# Designing an antibody Fv against GreA

The target is transcription elongation factor GreA from Candidatus Uhrbacteria: MATYLSAEAFEQMKIELEHRKKIIRREISEKILHAKEMGDLSENFEYQTAKEEQSLNETRIMEIESILYDVVLVKNSQGASRIALGTTFIVETEGKKKTYSLVGSNEANPLEGKISNESPIGIAFLDKKKGDKVEFEAPSGVIKYTILDIF

The starting Fv, numbered sequentially along each chain (H: heavy, L: light; target residues have no prefix), is: VH: QVQLQQSGPRLVRPSQTLSLTCAISGDSITSKSVAWSWIRQSPSRGLEWLGRTWYVRGWYDDYAVSVKSRITVNPDTSRNQFTLQLNSVTPEDTALYYCAREDVNKETGSSYIAYWGQGTLVTVSS VL: QSALTQPASVSGSPGQSITISCTGTSSDVGGSDGISWYQQHPDKAPKVLLYEVSKRASGVSSRFSGSKSGNTASLTISGLQAEDQADYHCSSGYEDSPWVFGGGTKLTVL

Folding the sequences together gives this model.
Amino acid sequence: MATYLSAEAFEQMKIELEHRKKIIRREISEKILHAKEMGDLSENFEYQTAKEEQSLNETRIMEIESILYDVVLVKNSQGASRIALGTTFIVETEGKKKTYSLVGSNEANPLEGKISNESPIGIAFLDKKKGDKVEFEAPSGVIKYTILDIF
Amino acid sequence: QVQLQQSGPRLVRPSQTLSLTCAISGDSITSKSVAWSWIRQSPSRGLEWLGRTWYVRGWYDDYAVSVKSRITVNPDTSRNQFTLQLNSVTPEDTALYYCAREDVNKETGSSYIAYWGQGTLVTVSS
Amino acid sequence: QSALTQPASVSGSPGQSITISCTGTSSDVGGSDGISWYQQHPDKAPKVLLYEVSKRASGVSSRFSGSKSGNTASLTISGLQAEDQADYHCSSGYEDSPWVFGGGTKLTVL
């Protein structure tokens, strides 16, 4: 049965999955190994606890993988049909994709793709919709974007 | 060779407007793939970019959020220079001010400060 | 506020190599090519050393080199000389964004 998620929920699940597979799984394996090295009765509680953590973590991993395998991304029915403050969107320029978020000037962070709604590039995207072609007059010249998706 | 020569007053009273001029030699203010900017430096805050202006089919500007409500960078093509105007100054605006040329790699959009003016220490005090 | 973290100071003896780090607070620094480094002697304007992570500006000695790994960019000065004593600033610059500067690093040559 397909699972319906917003783009944001989908991304958060991917982040959780990677963390559980790459960080938590390793930490639990280290706990299990340590418990086995400690000897008889005193390590029974550590070992059982670590095995319980492992079972829960692996179950959650399987749940997330099942959801992501059969996911259908949906937009809010009243959501981002047009770019506005708080919107995350994907553009294409010269065959490359970029992800931006339109934010207030106090939240702007170019290293994270968070562009100010008051900057020249932010203004160029304001109120645009999926499929629109947008031009930005940058110092290097006119850059052309196509809006691929809005979240 | 490109040189940026700054001029302007070194003492400004609180609530007044700080105004500095940067004269460009060896380049045109309408040159492509560059932007003209102001950067200031203080012991407590280090280097702080204030804003820039550039020419592409018209003049555009972009300003740091910290000064956006008070700043204007004005190009003057006839004199090949640009000015900084910072309104309603306070003692916290005391700093060493530099004009600069940003050079942009048109293939990637990355940039660096290729040329710096000599610097003007502006003190804001009564 | 700076999104780029530099050590406040580093020191080295003549002839040694030293490295100054510049670390971003976001994963997007790892994909950024807009990292540049500036040398500033006392009472002088900054001067560009490196741009686009590792490209040397005109007239800059090959003793200065740059690299990036993960979210950290590095400036390495080999064959340290007394005149290298200065402040060093990293930055991230793109045409569509406000500039970000590191807090600066004071290099002392012992």

All structures and outcomes here are computed predictions, not measurements, and real binding may differ.

1. Q: What does H:V34Y + H:D61V + L:E95N do to the starting design, the first reference? A: Predicted binding is weaker. In the reference, L:E95 rests against A138 and P139 and hydrogen-bonds to S140, while both heavy-chain residues only graze the target. Asparagine may be too short to reach S140, but the variant has no reliable pose.

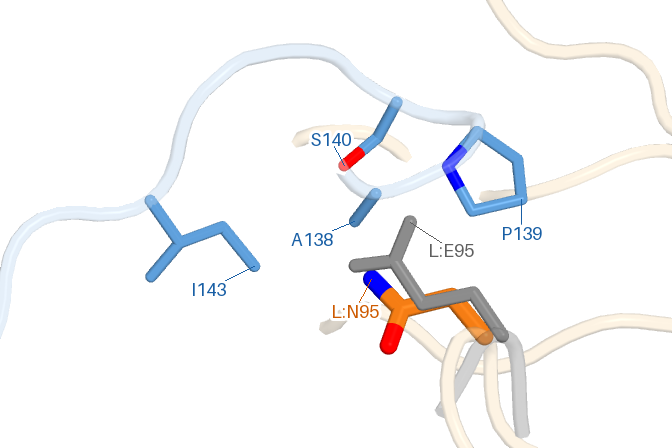
L:E95N overlaid on the reference pose near A138, P139 and S140, with the old side chain gray, the new orange and target residues blue. Throughout, dashed lines are the polar contacts of just the one model drawn; the text counts only contacts that most of the models share.

2. Q: How does H:V56H + H:R57L fare? A: The predicted effect is negative. H:V56 lies against E137, P139 and G141, and H:R57 forms salt bridges with E135 and E137. The variant's placement is uncertain, but leucine cannot pair with those acids.

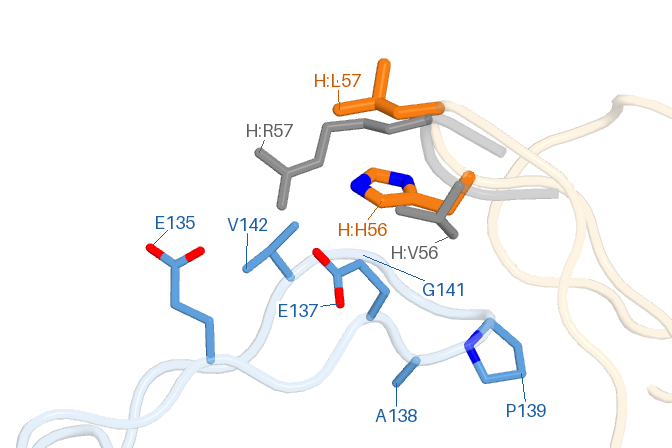
H:V56H + H:R57L overlaid on the reference pose near E135, E137 and G141.

3. Q: What follows from H:Y60K + L:I35L? A: Predicted binding is much stronger, and this becomes the reference. H:Y60 only leans on E137, whereas lysine keeps that contact and adds a salt bridge. H:R57 also gains contact with V142. Neither residue at L:35 steadily touches the target here, so charge pairing is the likelier cause, though neither swap is tested alone.

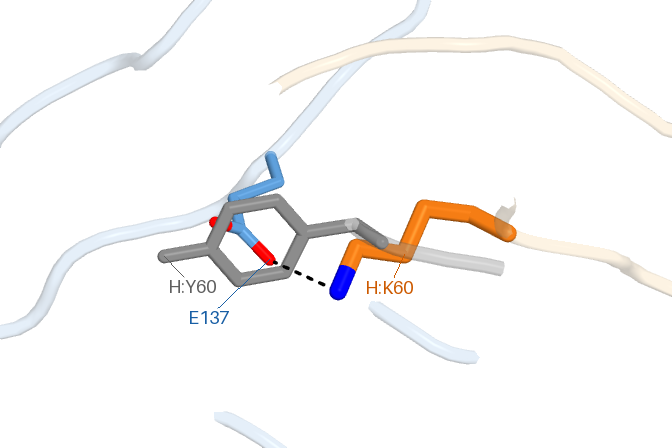
H:Y60K beside E137.

4. Q: What about H:K60L + L:E95Q + L:D96S? A: It is predicted to diminish binding greatly. Leucine cannot keep the salt bridge to E137, and the light-chain swaps alter the residues facing S140, I121 and F136. Without a dependable pose, the blame cannot be divided.

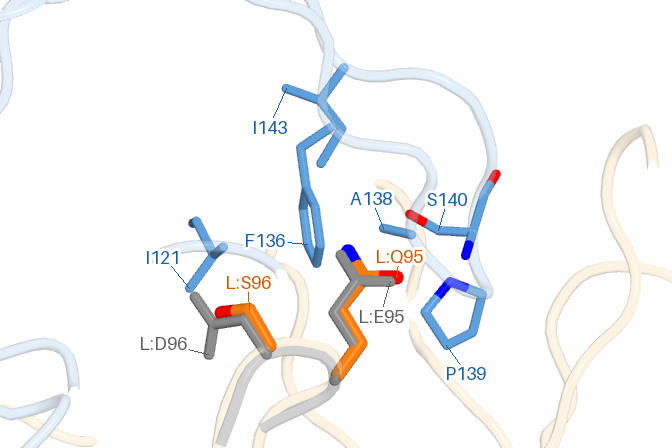
L:E95Q + L:D96S overlaid on the reference pose near I121, F136 and S140.

5. Q: How does H:V34T + L:Y94A compare with the reference? A: It is predicted to be strongly deleterious. H:V34 only brushes P139, L:Y94 has no stable target contact, and the variant cannot be placed reliably. The contacts do not explain this result.

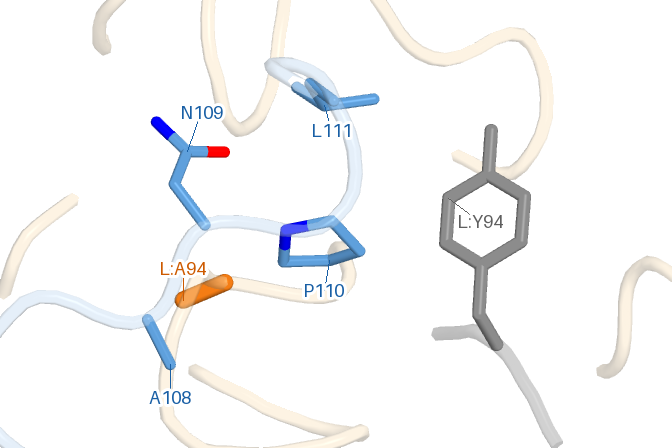
L:Y94A overlaid on the reference pose near N109, P110 and L111.

6. Q: What is the effect of H:R57M + L:S27Y? A: Predicted binding is far weaker. L:S27 has no lasting target contact, whereas H:R57 pairs with E135 and E137 and touches V142. The new pose is uncertain, but methionine offers length without charge, which suggests, as in step 2, that the charge matters.

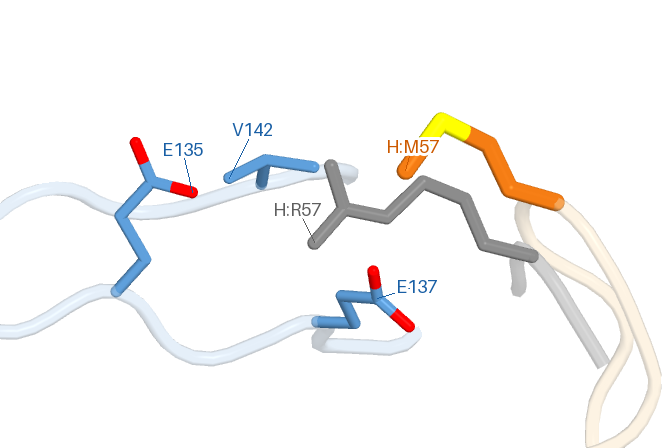
H:R57M beside E135, E137 and V142.

7. Q: What happens with L:D28W + L:Y94D + L:D96L? A: It is predicted to boost binding greatly and becomes the reference. Where L:D28 skims L111, tryptophan lies against both L111 and E112. L:D94 gains contact with P110, and L:L96 meets I121 and F136 as aspartate does, probably suiting these nonpolar neighbors better. The pose shifts: the backbones of L:T25 and L:S26 now hydrogen-bond to E112, and H:V65 reaches E118, while H:A35 loses its packing against P139.

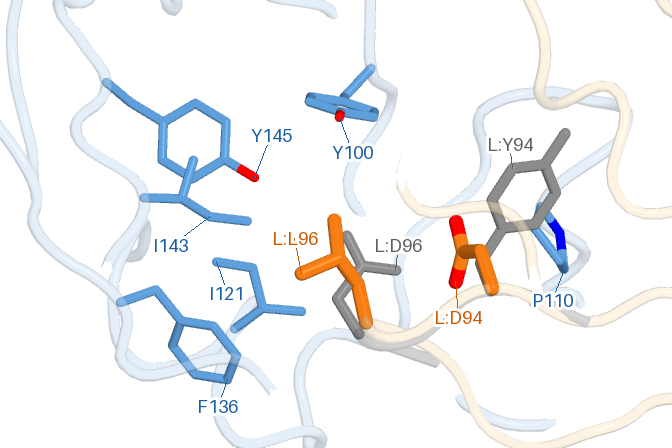
L:D96L + L:Y94D near P110, I121 and F136, with the old binder overlaid on the new pose.

8. Q: How does H:V56A + L:G31Y + L:G93N turn out? A: The predicted effect is strongly negative. Alanine shortens a side chain that contacts E137 and G141. Both glycines sit near P110, where larger residues might disturb the loops, but no trustworthy pose shows this.

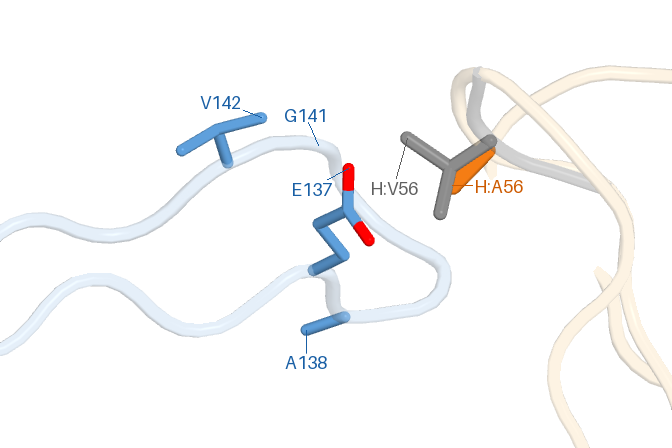
H:V56A overlaid on the reference pose near E137 and G141.

9. Q: What does H:S33G + L:W28D + L:E95H do? A: Predicted binding is much weaker. H:G33 keeps the backbone hydrogen bond to P139. L:H95 gains I143 and still bonds to the S140 side chain, but not to its backbone. L:D28 keeps E112 but loses L111, while L:S32 lets go of P110 and L:L35 of L111. The looser hold on this patch plausibly contributes.

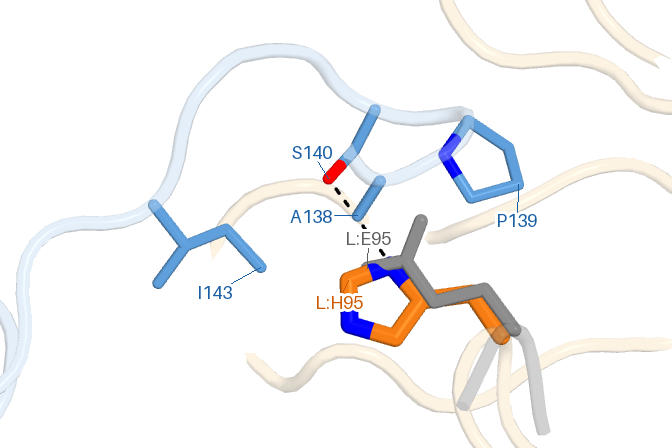
L:E95H beside P139, S140 and I143.

10. Q: And H:R57H + H:V104N + L:E95S? A: These swaps are predicted to be highly deleterious. H:V104 only grazes P139 and S140. No reliable pose emerges, but mostly neutral histidine probably replaces arginine poorly at E137, and serine may lack glutamate's reach to S140.

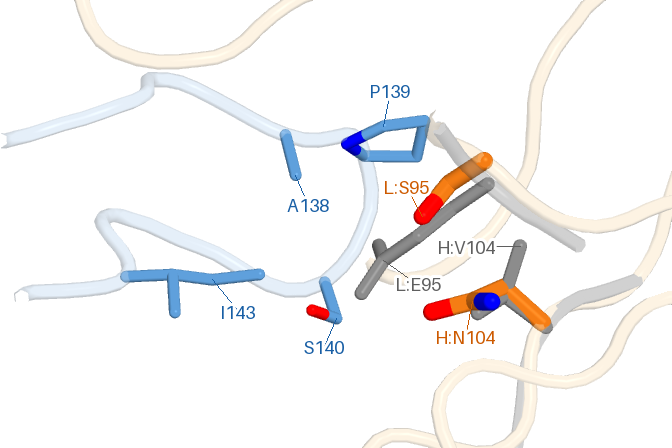
L:E95S + H:V104N overlaid on the reference pose near P139 and S140.

11. Q: What comes of H:V34T + L:E95F? A: The pair is predicted to diminish binding sharply. Position H:34 still only brushes P139. Phenylalanine adds packing against F136 and I143 but forfeits the hydrogen bonds to S140, and L:L96 trades F136 for Y100. Extra nonpolar contact seems not to make up for those bonds, though H:V34T, also present in step 5, may share the blame.

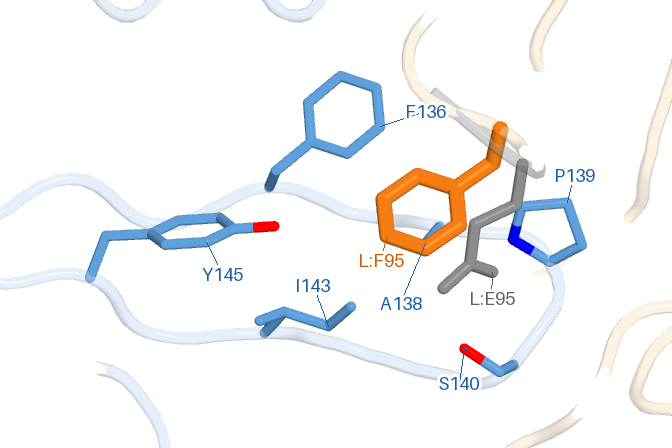
L:E95F near F136, S140 and I143, with the old binder overlaid on the new pose.

12. Q: How does L:S26R + L:G31L fare? A: Its predicted effect is large and negative. L:S26 hydrogen-bonds to E112 and K114, and L:G31 skims P110, L111 and G113, yet neither replacement holds a steady contact. The pose shifts, L:T25 and L:W28 lose contacts with E112, and L:S32 loses its backbone bond to P110. This loop may need small residues here to sit close.

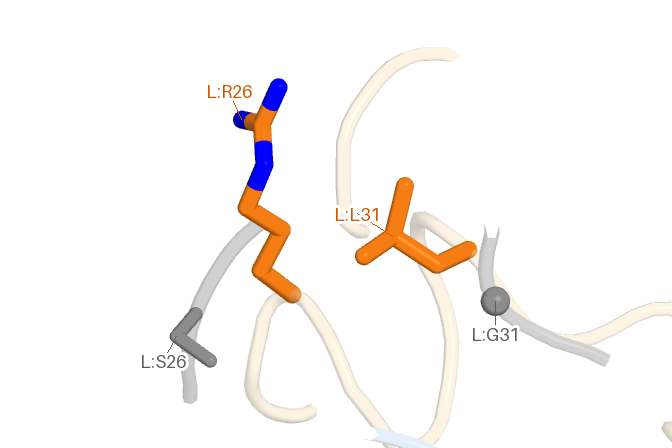
L:S26R + L:G31L, with the old binder overlaid on the new pose and no target residue near enough to draw.

13. Q: What about L:V29D + L:W99P? A: The pair is predicted to be beneficial and is carried into the new reference. Neither position steadily contacts the target before or after. Elsewhere, H:V104 settles against P139 and L:L96 reaches Y100, so the effect may be indirect, through loop shape.

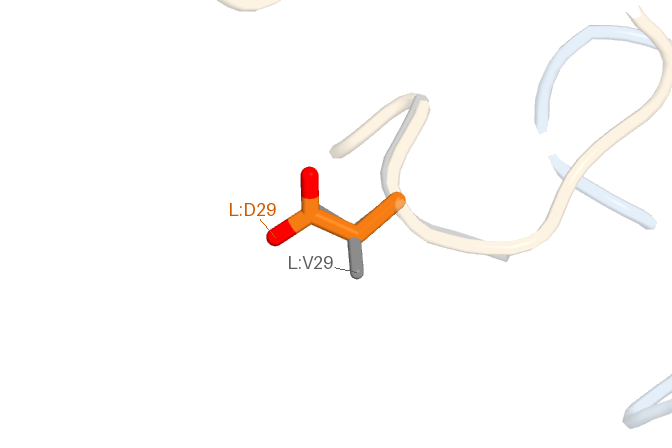
L:V29D, with no target residue near enough to draw.

14. Q: What results from H:V56N + L:G93Y + L:L96I? A: Predicted binding is weaker. H:N56 trades packing against G141 for hydrogen bonds to the A138 and G141 backbones. L:Y93, like glycine, hardly meets P110, and L:I96 keeps leucine's partners. H:R57 loses V142 and L:S97 loses P110, but other contacts form, so there is no clear explanation.

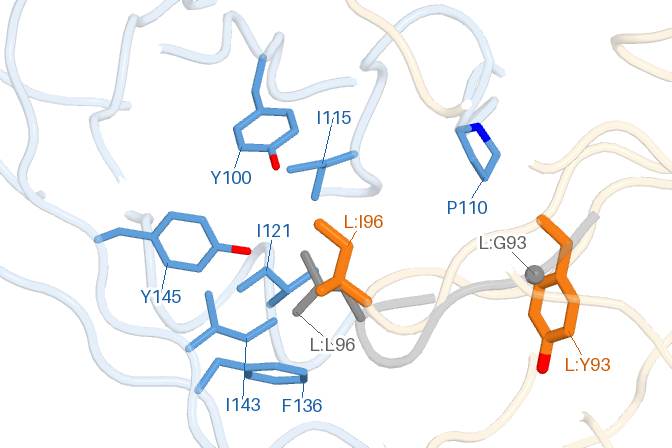
L:L96I + L:G93Y near Y100, P110, I121 and F136.

15. Q: What does L:L35I + L:L96D do? A: It is predicted to diminish binding greatly. Both residues at L:35 contact L111. L:D96 keeps I121 and hydrogen-bonds to Y100, but loses leucine's packing against Y100 and F136. Placing a charge in this hydrophobic patch is the likelier cost, consistent with step 7.

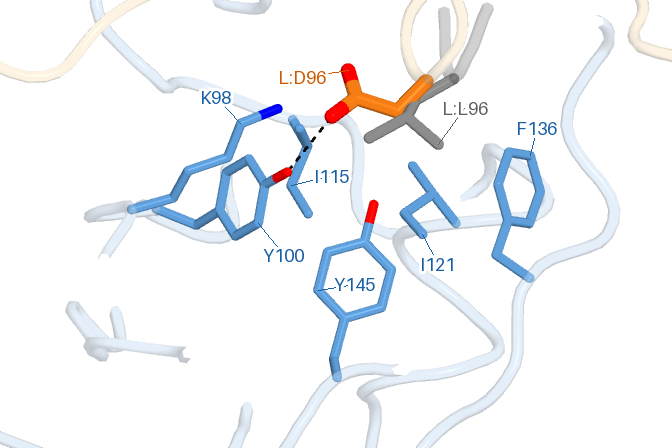
L:L96D beside Y100, I121 and F136.

16. Q: How does H:S33R + L:E95A compare? A: Predicted binding is far weaker. Arginine preserves the H:33 backbone bond to P139, but alanine loses glutamate's hydrogen bonds to S140 and only grazes A138 and P139. That points to L:95, without isolating it.

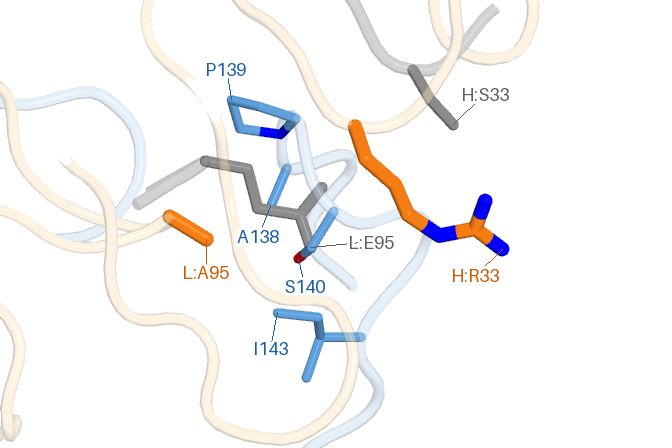
L:E95A + H:S33R near A138, P139 and S140.

17. Q: What is the effect of H:K32V + H:A35N + L:W28I? A: It is predicted to be strongly deleterious. Both heavy-chain positions remain in only glancing contact with P139. L:W28 covers L111 and E112 and hydrogen-bonds to E112, whereas isoleucine scarcely reaches E112. Tryptophan's broad ring and NH donor probably both help.

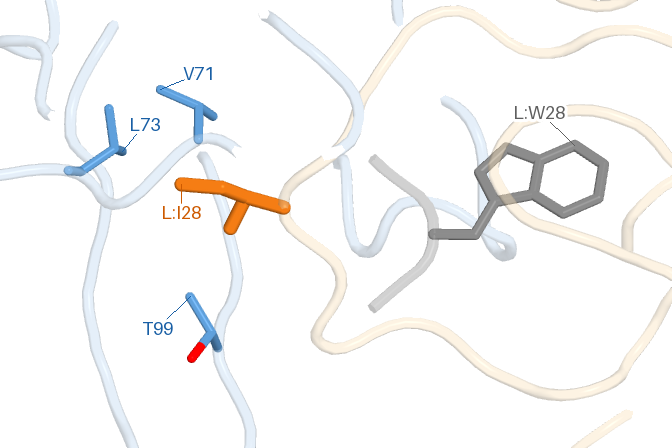
L:W28I with target residues V71, L73 and T99, the old binder overlaid on the new pose.

The best design is the reference from step 13, with much stronger predicted binding than the start and a confidently modelled interface. It carries H:Y60K + L:D28W + L:V29D + L:I35L + L:Y94D + L:D96L + L:W99P.

Its sequence is: VH: QVQLQQSGPRLVRPSQTLSLTCAISGDSITSKSVAWSWIRQSPSRGLEWLGRTWYVRGWKDDYAVSVKSRITVNPDTSRNQFTLQLNSVTPEDTALYYCAREDVNKETGSSYIAYWGQGTLVTVSS VL: QSALTQPASVSGSPGQSITISCTGTSSWDGGSDGLSWYQQHPDKAPKVLLYEVSKRASGVSSRFSGSKSGNTASLTISGLQAEDQADYHCSSGDELSPPVFGGGTKLTVL

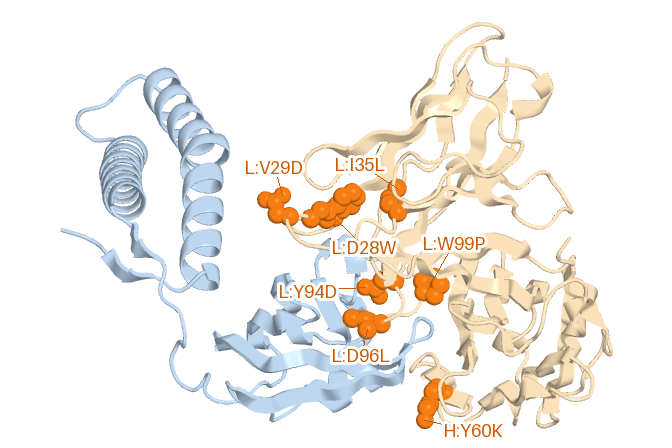
The final complex, with the target pale blue, the binder pale orange and side chains that differ from the start as orange spheres.

Because every step combines swaps, the preferences at single positions are inferences. The predictions favor positive side chains at H:57 and H:60, facing the acidic E135 and E137 strand. They favor glutamate at L:95 to hydrogen-bond with S140, while H:S33 and H:W54 hold the adjacent P139. Leucine suits L:96, against Y100, I121 and F136, and tryptophan suits L:28, across L111 and E112, with small polar residues at L:25, L:26 and L:32 bonding to the stretch from P110 to K114.

The predictions disfavor removing those positive charges, replacing L:E95 even with residues that pack more widely, shrinking L:W28, putting an acid at L:96, or adding bulk at L:26 and L:31.